# Mutating a nanobody against a DUF6984 family protein

The target is a DUF6984 family protein from Bacteroidota, possibly just one domain of it.

Target sequence: MEHLMLVEFMERNRRITKDEGRLLEFLIEKSSLEVPENWKDILVVSPMDDGGMGSLSLSLPPYDNENHSFGREVSTCNFLDSDGVLVIASLYLDENDRLFELDMWKVDFQPLLKIPDKFNENEWEKT

Starting nanobody, numbered sequentially along the chain: QVQLQESGGGLVQPGGSLRLSCAASGTIFYRRGNGWYRQAPGKERELVASIALYDFIAYAESVEGRFTISRDNVKNTLYLQMNSLKPEDTAMYYCRDKRNGSWGQGTQVTVSS

Co-folded model of the target and the binder:
């Protein structure tokens, strides 16, 4: 169990977890992006080398993001990790307006412990 | 993997100015959390200034109005212009990209009479 779970956590091109799906759903809904109804079932993600803060590369078939680059940020939110540290989550699209990256910044740069049930709007999103 | 190198620190008198540079080996400055941090002896490392997309900039309250973060995307270089320096600004200054797993050696800023 532990060995199998560790391999799956490090596996590239995997499916999202339930917690990741909750966060991505919040960000996608804020962005007004149009996505297939079954996006949670088909989205392919790979953990990024960010020190375990939970950032993901995103690929929604039939498109893959190989050789794609950052285009724009479309939504953000924040939450407190289970240790009380602020995390800022941002949804990025590539240069062709396709899902590209979930950027997770825990402000002390320590590994993410848990994605919570609720998320908050960032102050800079209030003009 | 991006390599970061800080420079531009030194000894200055109160009220003086310094410009710090952070050279990067690749494009890194669109993610949040990128910027300048500092650590004084016996204290925890703190965010000084960050810069993100669309020139979204944030400063620590203690430096707002005196420090200016900027970037040059052609040179992949992040800058910190420090004006009106005070003794309490004495610290080791680090730049950080979120993907770097460790802190560099930094550049020392010392402000004393």
């Amino acid at each position: 169990m532990e060995h199998l779970m560790l391999v799956e956590f490090m596996e590239r091109n995997r499916r999202i977890t339930k917690d990741e799906g909750r966060l991505l759903e919040f960000l996608i809904e804020k962005s007004s992006l149009e996505v297939p109804e079954n996006w949670k079932d088909i989205l392919v993600v790979s953990p990024m080398d960010d020190g375990g803060m939970g950032s993901l590369s995103l690929s929604l078939p039939p498109y893959d993001n190989e050789n794609h680059s950052f285009g724009r940020e479309v939504s953000t939110c924040n939450f407190l990790d289970s240790d009380g540290v602020l995390v800022i989550a941002s949804l990025y699209l590539d240069e062709n307006d396709r899902l590209f990256e979930l950027d997770m910044w825990k402000v002390d740069f320590q590994p993410l412990l848990k994605i919570p049930d609720k998320f908050n709007e960032n102050e800079w999103e209030k003009t | 993997q991006v390599q970061l190198q800080e420079s531009g620190g030194g000894l200055v008198q109160p009220g003086g100015s310094l410009r710090l540079s952070c050279a990067a080996s690749g494009t890194i400055f669109y993610r949040r959390g990128n910027g300048w941090y500092r650590q004084a002896p016996g204290k925890e490392r703190e965010l000084v200034a960050s810069i993100a997309l669309y020139d979204f900039i944030a400063y620590a309250e203690s430096v707002e109005g005196r420090f200016t973060i900027s970037r040059d995307n052609v040179k992949n270089t992040l800058y910190l212009q420090m004006n009106s320096l005070k003794p309490e600004d004495t610290a080791m200054y680090y730049c950080r990209d979120k993907r770097n797993g460790s802190w560099g050696q930094g550049t020392q800023v010392t402000v004393s009479s």

None of these binders has been made or tested, so every structure and binding effect here is a prediction.

## Step 1: R32H/G33W

Predicted binding after R32H/G33W is worse than that of the baseline, our starting nanobody. Its CDR1 loses a positive charge, and a flexible glycine becomes a bulky tryptophan. Neither design settles convincingly on the target, so contacts can't explain the difference.

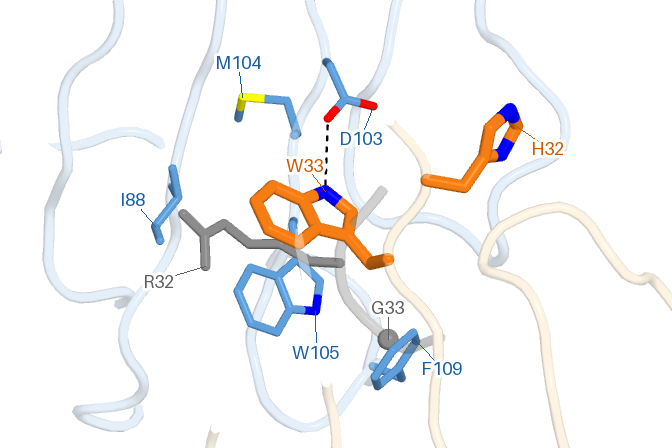
R32H/G33W near target D103, W105 and F109, with the old binder overlaid on the new pose, old side chains gray, new ones orange and target residues blue. Dashes in these pictures mark polar contacts in a single prediction; the text goes by what most predictions agree on, which may be fewer bonds.

## Step 2: F56L/R96M/K98L

F56L/R96M/K98L in the binder's loops disfavors modelled binding. Two CDR3 charges become hydrophobic side chains, and CDR2 loses an aromatic ring. With no reliable pose, the three effects can't be separated.

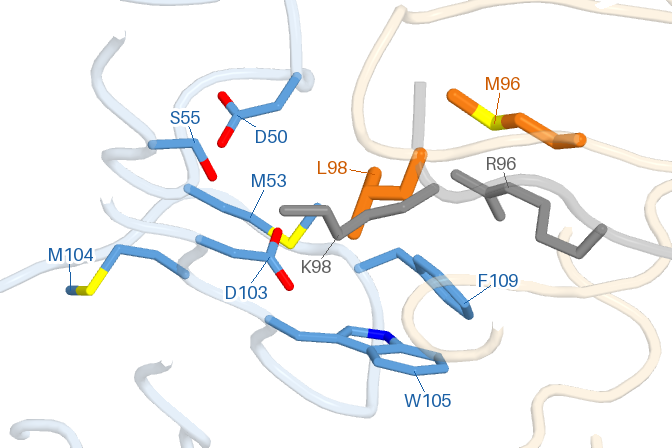
K98L and R96M with target D50, M53, D103 and W105.

## Step 3: Y30R/R31I/R32L

The Y30R/R31I/R32L variant is expected to lose affinity. CDR1 gains one arginine and gives up two, becoming less positive overall. That could matter against an acidic target, though the placement is too uncertain to tell.

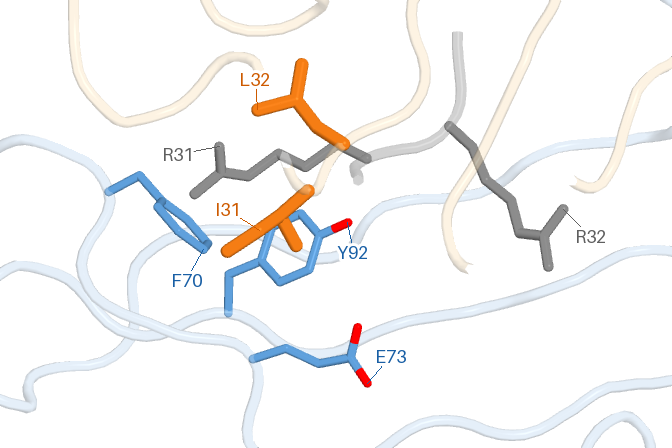
R32L and R31I near target F70, E73 and Y92, with the old binder overlaid on the new pose.

## Step 4: Y30S/Y54F

With Y30S/Y54F, the binder underperforms the baseline in the prediction. Position 30 in CDR1 loses its ring, and position 54 in CDR2 loses its hydroxyl. There are no dependable contacts to compare.

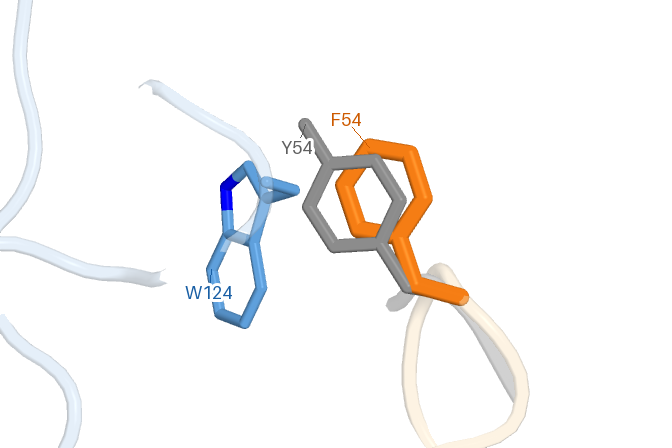
Y54F beside target W124, with the old binder superimposed on the new pose.

## Step 5: R32G/R96L

Consider R32G/R96L, which worsens computed binding. It removes an arginine each from CDR1 and CDR3, and the glycine may loosen its loop. Either could cost something, but the binding mode remains unresolved.

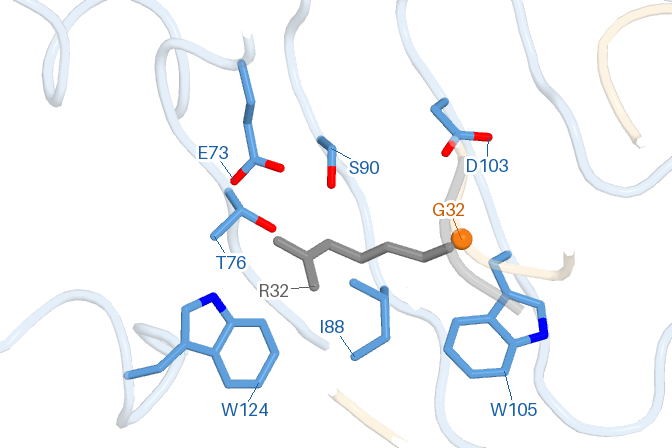
R32G with target E73, D103, W105 and W124.

## Step 6: R32S/F56L/R99Q

The predicted effect of R32S/F56L/R99Q is roughly neutral, and the baseline stays. Two binder arginines become uncharged polar residues, so losing positive charge doesn't always hurt. A tie between two poorly placed designs says little more.

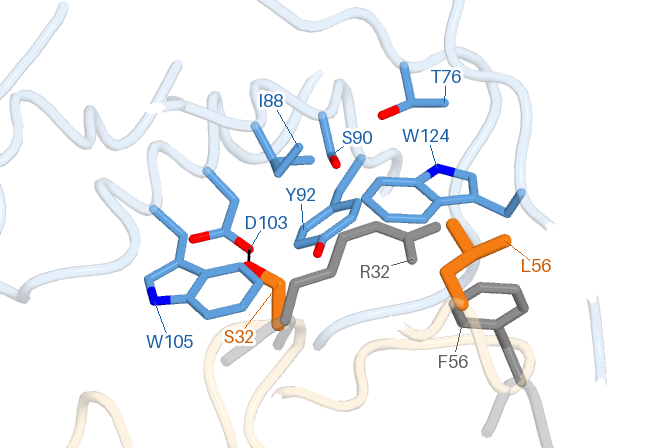
R32S and F56L with target Y92, D103, W105 and W124.

## Step 7: G33D/F56L

Modelled binding after G33D/F56L falls below the baseline. Aspartate brings negative charge next to the CDR1 arginines and restricts the backbone more than glycine does. No trustworthy pose shows whether that is the cause.

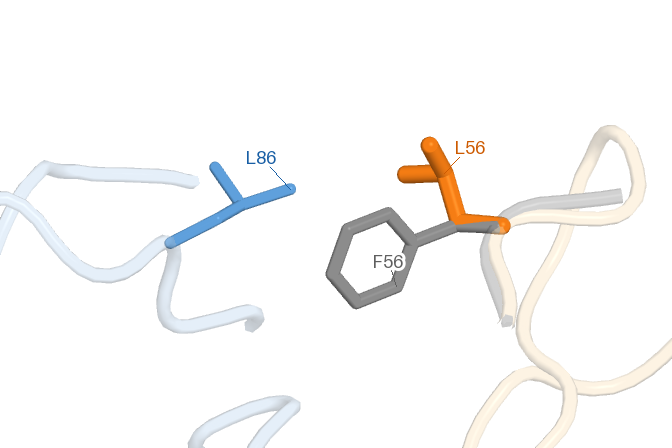
F56L near target L86, with the old binder overlaid on the new pose.

## Step 8: F56R/K98L

F56R/K98L works against binding in the prediction. Net charge is unchanged, but one positive group effectively moves from CDR3 to CDR2. Location may matter more than total charge, although no firm contacts confirm it.

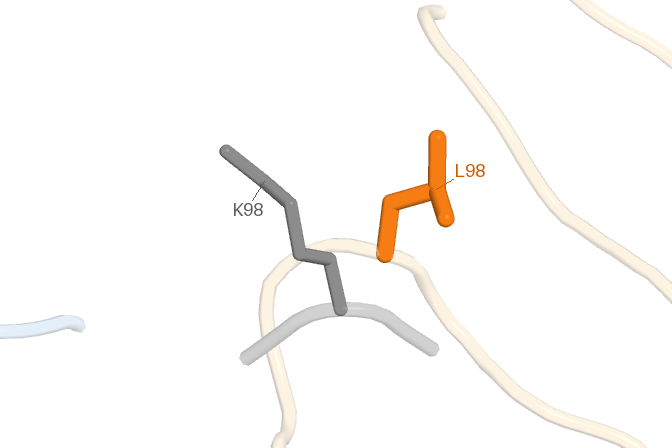
K98L, with the old binder superimposed on the new pose and no target residue close enough to draw.

## Step 9: Y30K/G33N/Y54W

The Y30K/G33N/Y54W variant is predicted to bind more weakly. CDR1 gains a charge and an amide, while CDR2 gets a larger ring. The binder still has no well-defined site to explain the result.

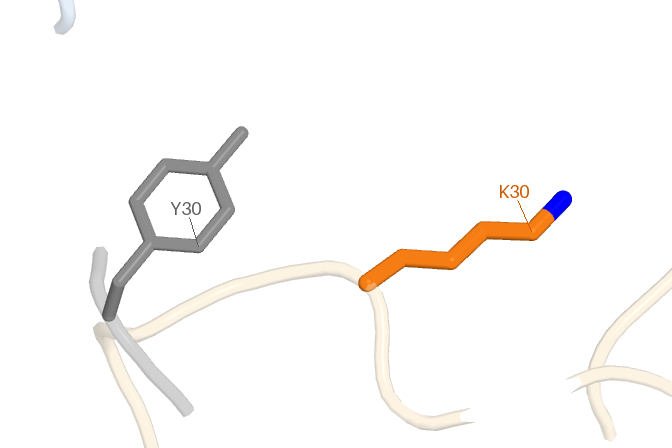
Y30K, with the old binder overlaid on the new pose and no target residue within drawing range.

## Step 10: Y30R/R32L/K98N

Carrying Y30R/R32L/K98N, the binder trails the baseline in computed binding. A polar replacement for binder K98 fails to help in this combination, as leucine did in others. Accompanying mutations and an uncertain pose keep us from blaming that position.

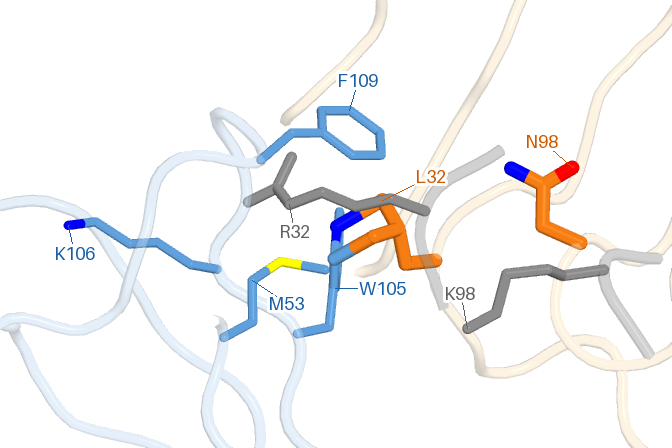
K98N and R32L near target M53, W105 and F109, with the old binder laid over the new pose.

## Step 11: Y30L/Y54F

Take Y30L/Y54F, which lowers expected affinity. Both binder tyrosines lose their hydrogen-bonding ability. This echoes step 4 with a greasier residue at position 30, again without usable contacts.

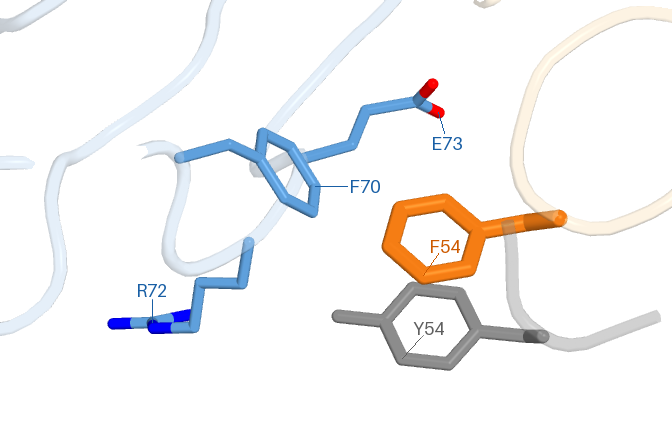
Y54F with target F70, R72 and E73.

## Step 12: Y30R/R31P/G33P

The modelled effect of Y30R/R31P/G33P is detrimental. Two closely spaced prolines sharply limit the shapes CDR1 can adopt. That is a plausible cost, but the complex is too uncertain to demonstrate it.

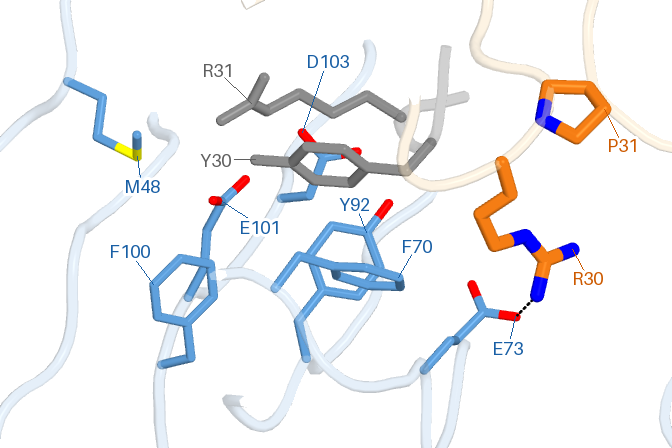
Y30R and R31P with target F70, Y92, E101 and D103.

## Step 13: Y30E/Y54F/R96N

Predicted binding after Y30E/Y54F/R96N is poorer than the baseline's. The binder becomes more negative, which may suit an acidic target badly, though no credible pose emerges. Y54F has now lost ground three times, always alongside a change at position 30.

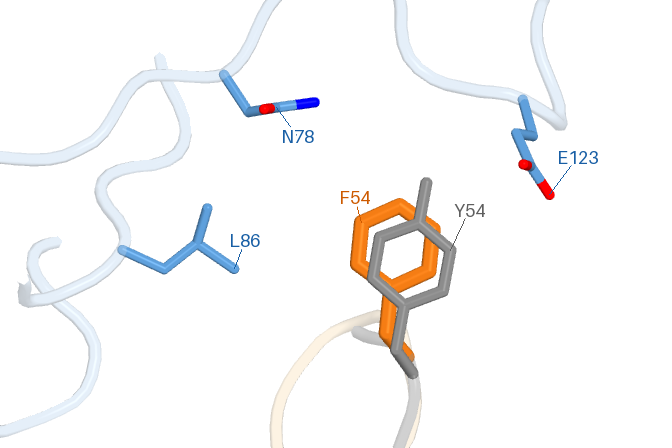
Y54F near target N78, L86 and E123, with the old binder overlaid on the new pose.

## Step 14: Y30R/F56V/R99M

Y30R/F56V/R99M favors predicted binding, and this variant becomes the baseline.

We now have a pose worth reading. Binder R30 lies against target F70 and forms a salt bridge with E101, using both the hydrocarbon stem and the charged tip of arginine. In CDR3, M99 rests against target M48 and D50, plausibly a good spot for a flexible hydrophobic chain. V56 makes no consistent contact.

No single mutation can take the credit. Y30R also appeared in three losing variants, each of which replaced binder R31, R32 or both, whereas this one keeps them.

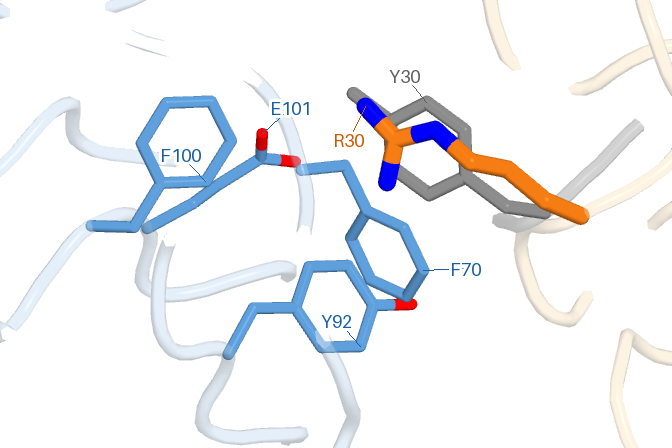
Y30R with target F70, Y92, F100 and E101.

## Step 15: R31F/R32L/K98S

The R31F/R32L/K98S variant is expected to lose a great deal of affinity, so the step 14 baseline stands.

In that baseline, binder R31 forms salt bridges with target E101 and D103, while R32 pairs with E73 and leans on W124. Binder K98 bridges target D50 and D103, sits against M53, W105 and F109, and hydrogen-bonds to S55 and the M104 backbone.

After the mutations, the pose is no longer reliable. Phenylalanine and leucine can't form salt bridges, and serine has neither lysine's charge nor its reach. Losing this network probably explains the drop, though each residue's share is unknown.

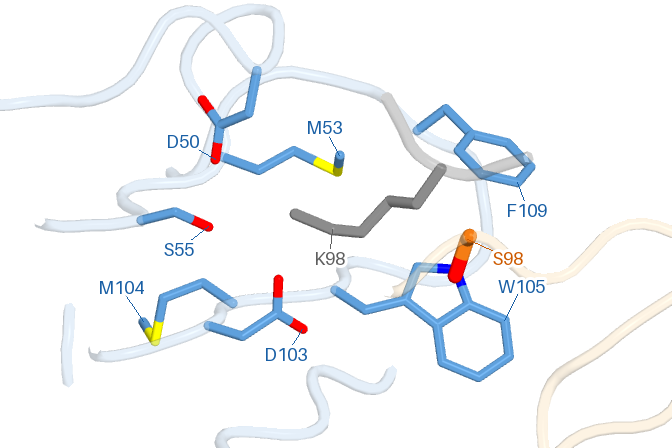
K98S with target D50, M53, S55, D103, M104, W105 and F109.

## Step 16: G33A/A52N

With G33A/A52N, the binder far outperforms the baseline in the prediction, and both mutations carry forward.

Previously, binder G33 only grazed target W105 and F109, and A52 had no lasting contact. Now A33 and N52 both press against W105. A little extra volume from CDR1 and CDR2 seems to fit around that broad ring, and alanine may also steady its loop.

The pose shifts too. Binder R30 loses its salt bridge to target E101, and R31 lets go of D103. R31 instead settles against target F70 and Y92 and gains a backbone hydrogen bond with Y92. The improvement may therefore reflect the whole rearrangement, and neither mutation is isolated.

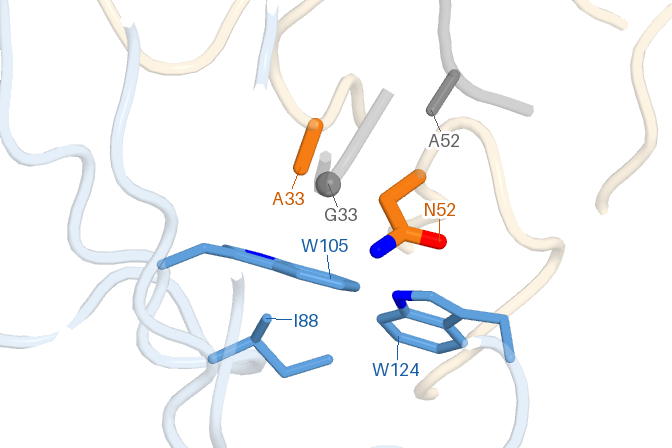
G33A and A52N with target I88, W105 and W124.

## Step 17: F29D/L53P/M99R

Consider F29D/L53P/M99R, which sharply worsens computed binding and is discarded.

Binder M99 had been lying against target M48 and D50, and the variant has no dependable pose at all. F29 and L53 had no consistent target contacts, so any harm there is probably indirect. Aspartate could disrupt hydrophobic support for CDR1, and proline could distort CDR2.

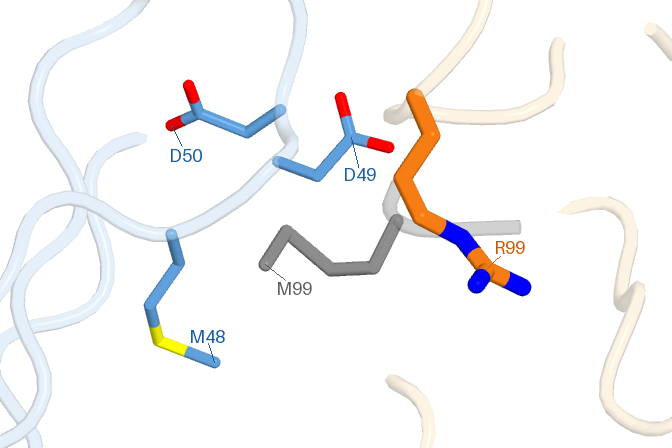
M99R with target M48, D49 and D50.

## Step 18: F29D/M99R

The predicted effect of F29D/M99R is strongly detrimental, leaving the baseline unchanged.

The pose again becomes unreliable, so L53P isn't needed for a large loss. Arginine might look attractive beside target D50, but it may fit against M48 less well than methionine does. F29D could equally be responsible by unsettling CDR1.

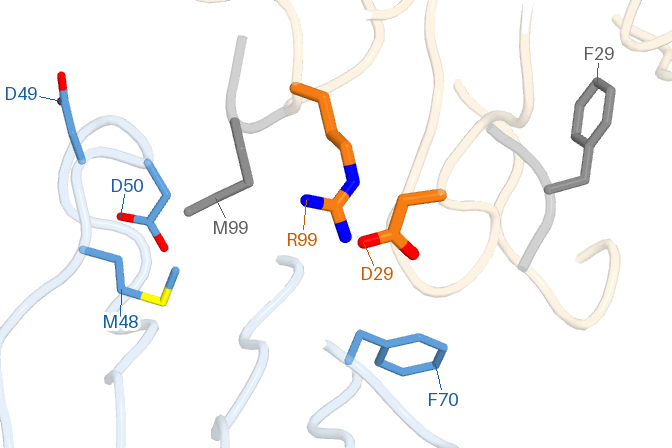
M99R and F29D near target M48, D49, D50 and F70, with the variant overlaid on the earlier design's pose.

## The best design and what the target wants

The best design comes from step 16 and carries Y30R/G33A/A52N/F56V/R99M. Its predicted binding is far better than the starting nanobody's, with moderate confidence in the interface.

Final sequence: QVQLQESGGGLVQPGGSLRLSCAASGTIFRRRANGWYRQAPGKERELVASINLYDVIAYAESVEGRFTISRDNVKNTLYLQMNSLKPEDTAMYYCRDKMNGSWGQGTQVTVSS

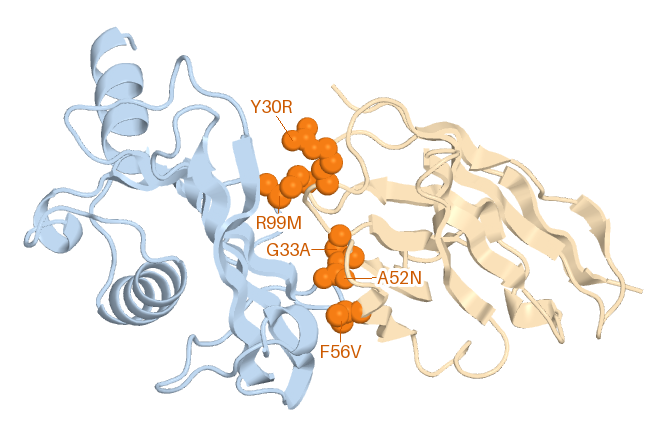
The final complex, with the target pale blue, the binder pale orange and side chains that differ from the start as orange spheres.

The predictions favor long, positive side chains facing the target's acidic groups. Binder K98 reaches target D50 and D103, R31 pairs with E101 while lying against F70 and Y92, and R32 now bridges E101 and D103. The earlier R30 salt bridge appears dispensable.

They also favor close packing around target W105 by small or medium side chains, here binder A33, S50, N52 and V56. Binder S50 also hydrogen-bonds to the target's V107 backbone, and A58 touches that residue. Framework Y37 and L47 cover target F109.

Beyond that patch, the model favors binder Y54, which packs against target E73 and W124 and hydrogen-bonds to E73, and a flexible hydrophobic residue like M99 beside target M48.

The predictions argue against stripping the charges from binder positions 31, 32 and 98, or combining F29D with M99R. More tentatively, avoid bulky, acidic or proline replacements at position 33 and losing the Y54 hydroxyl. Every step changed several residues, so these preferences remain inferences from combinations.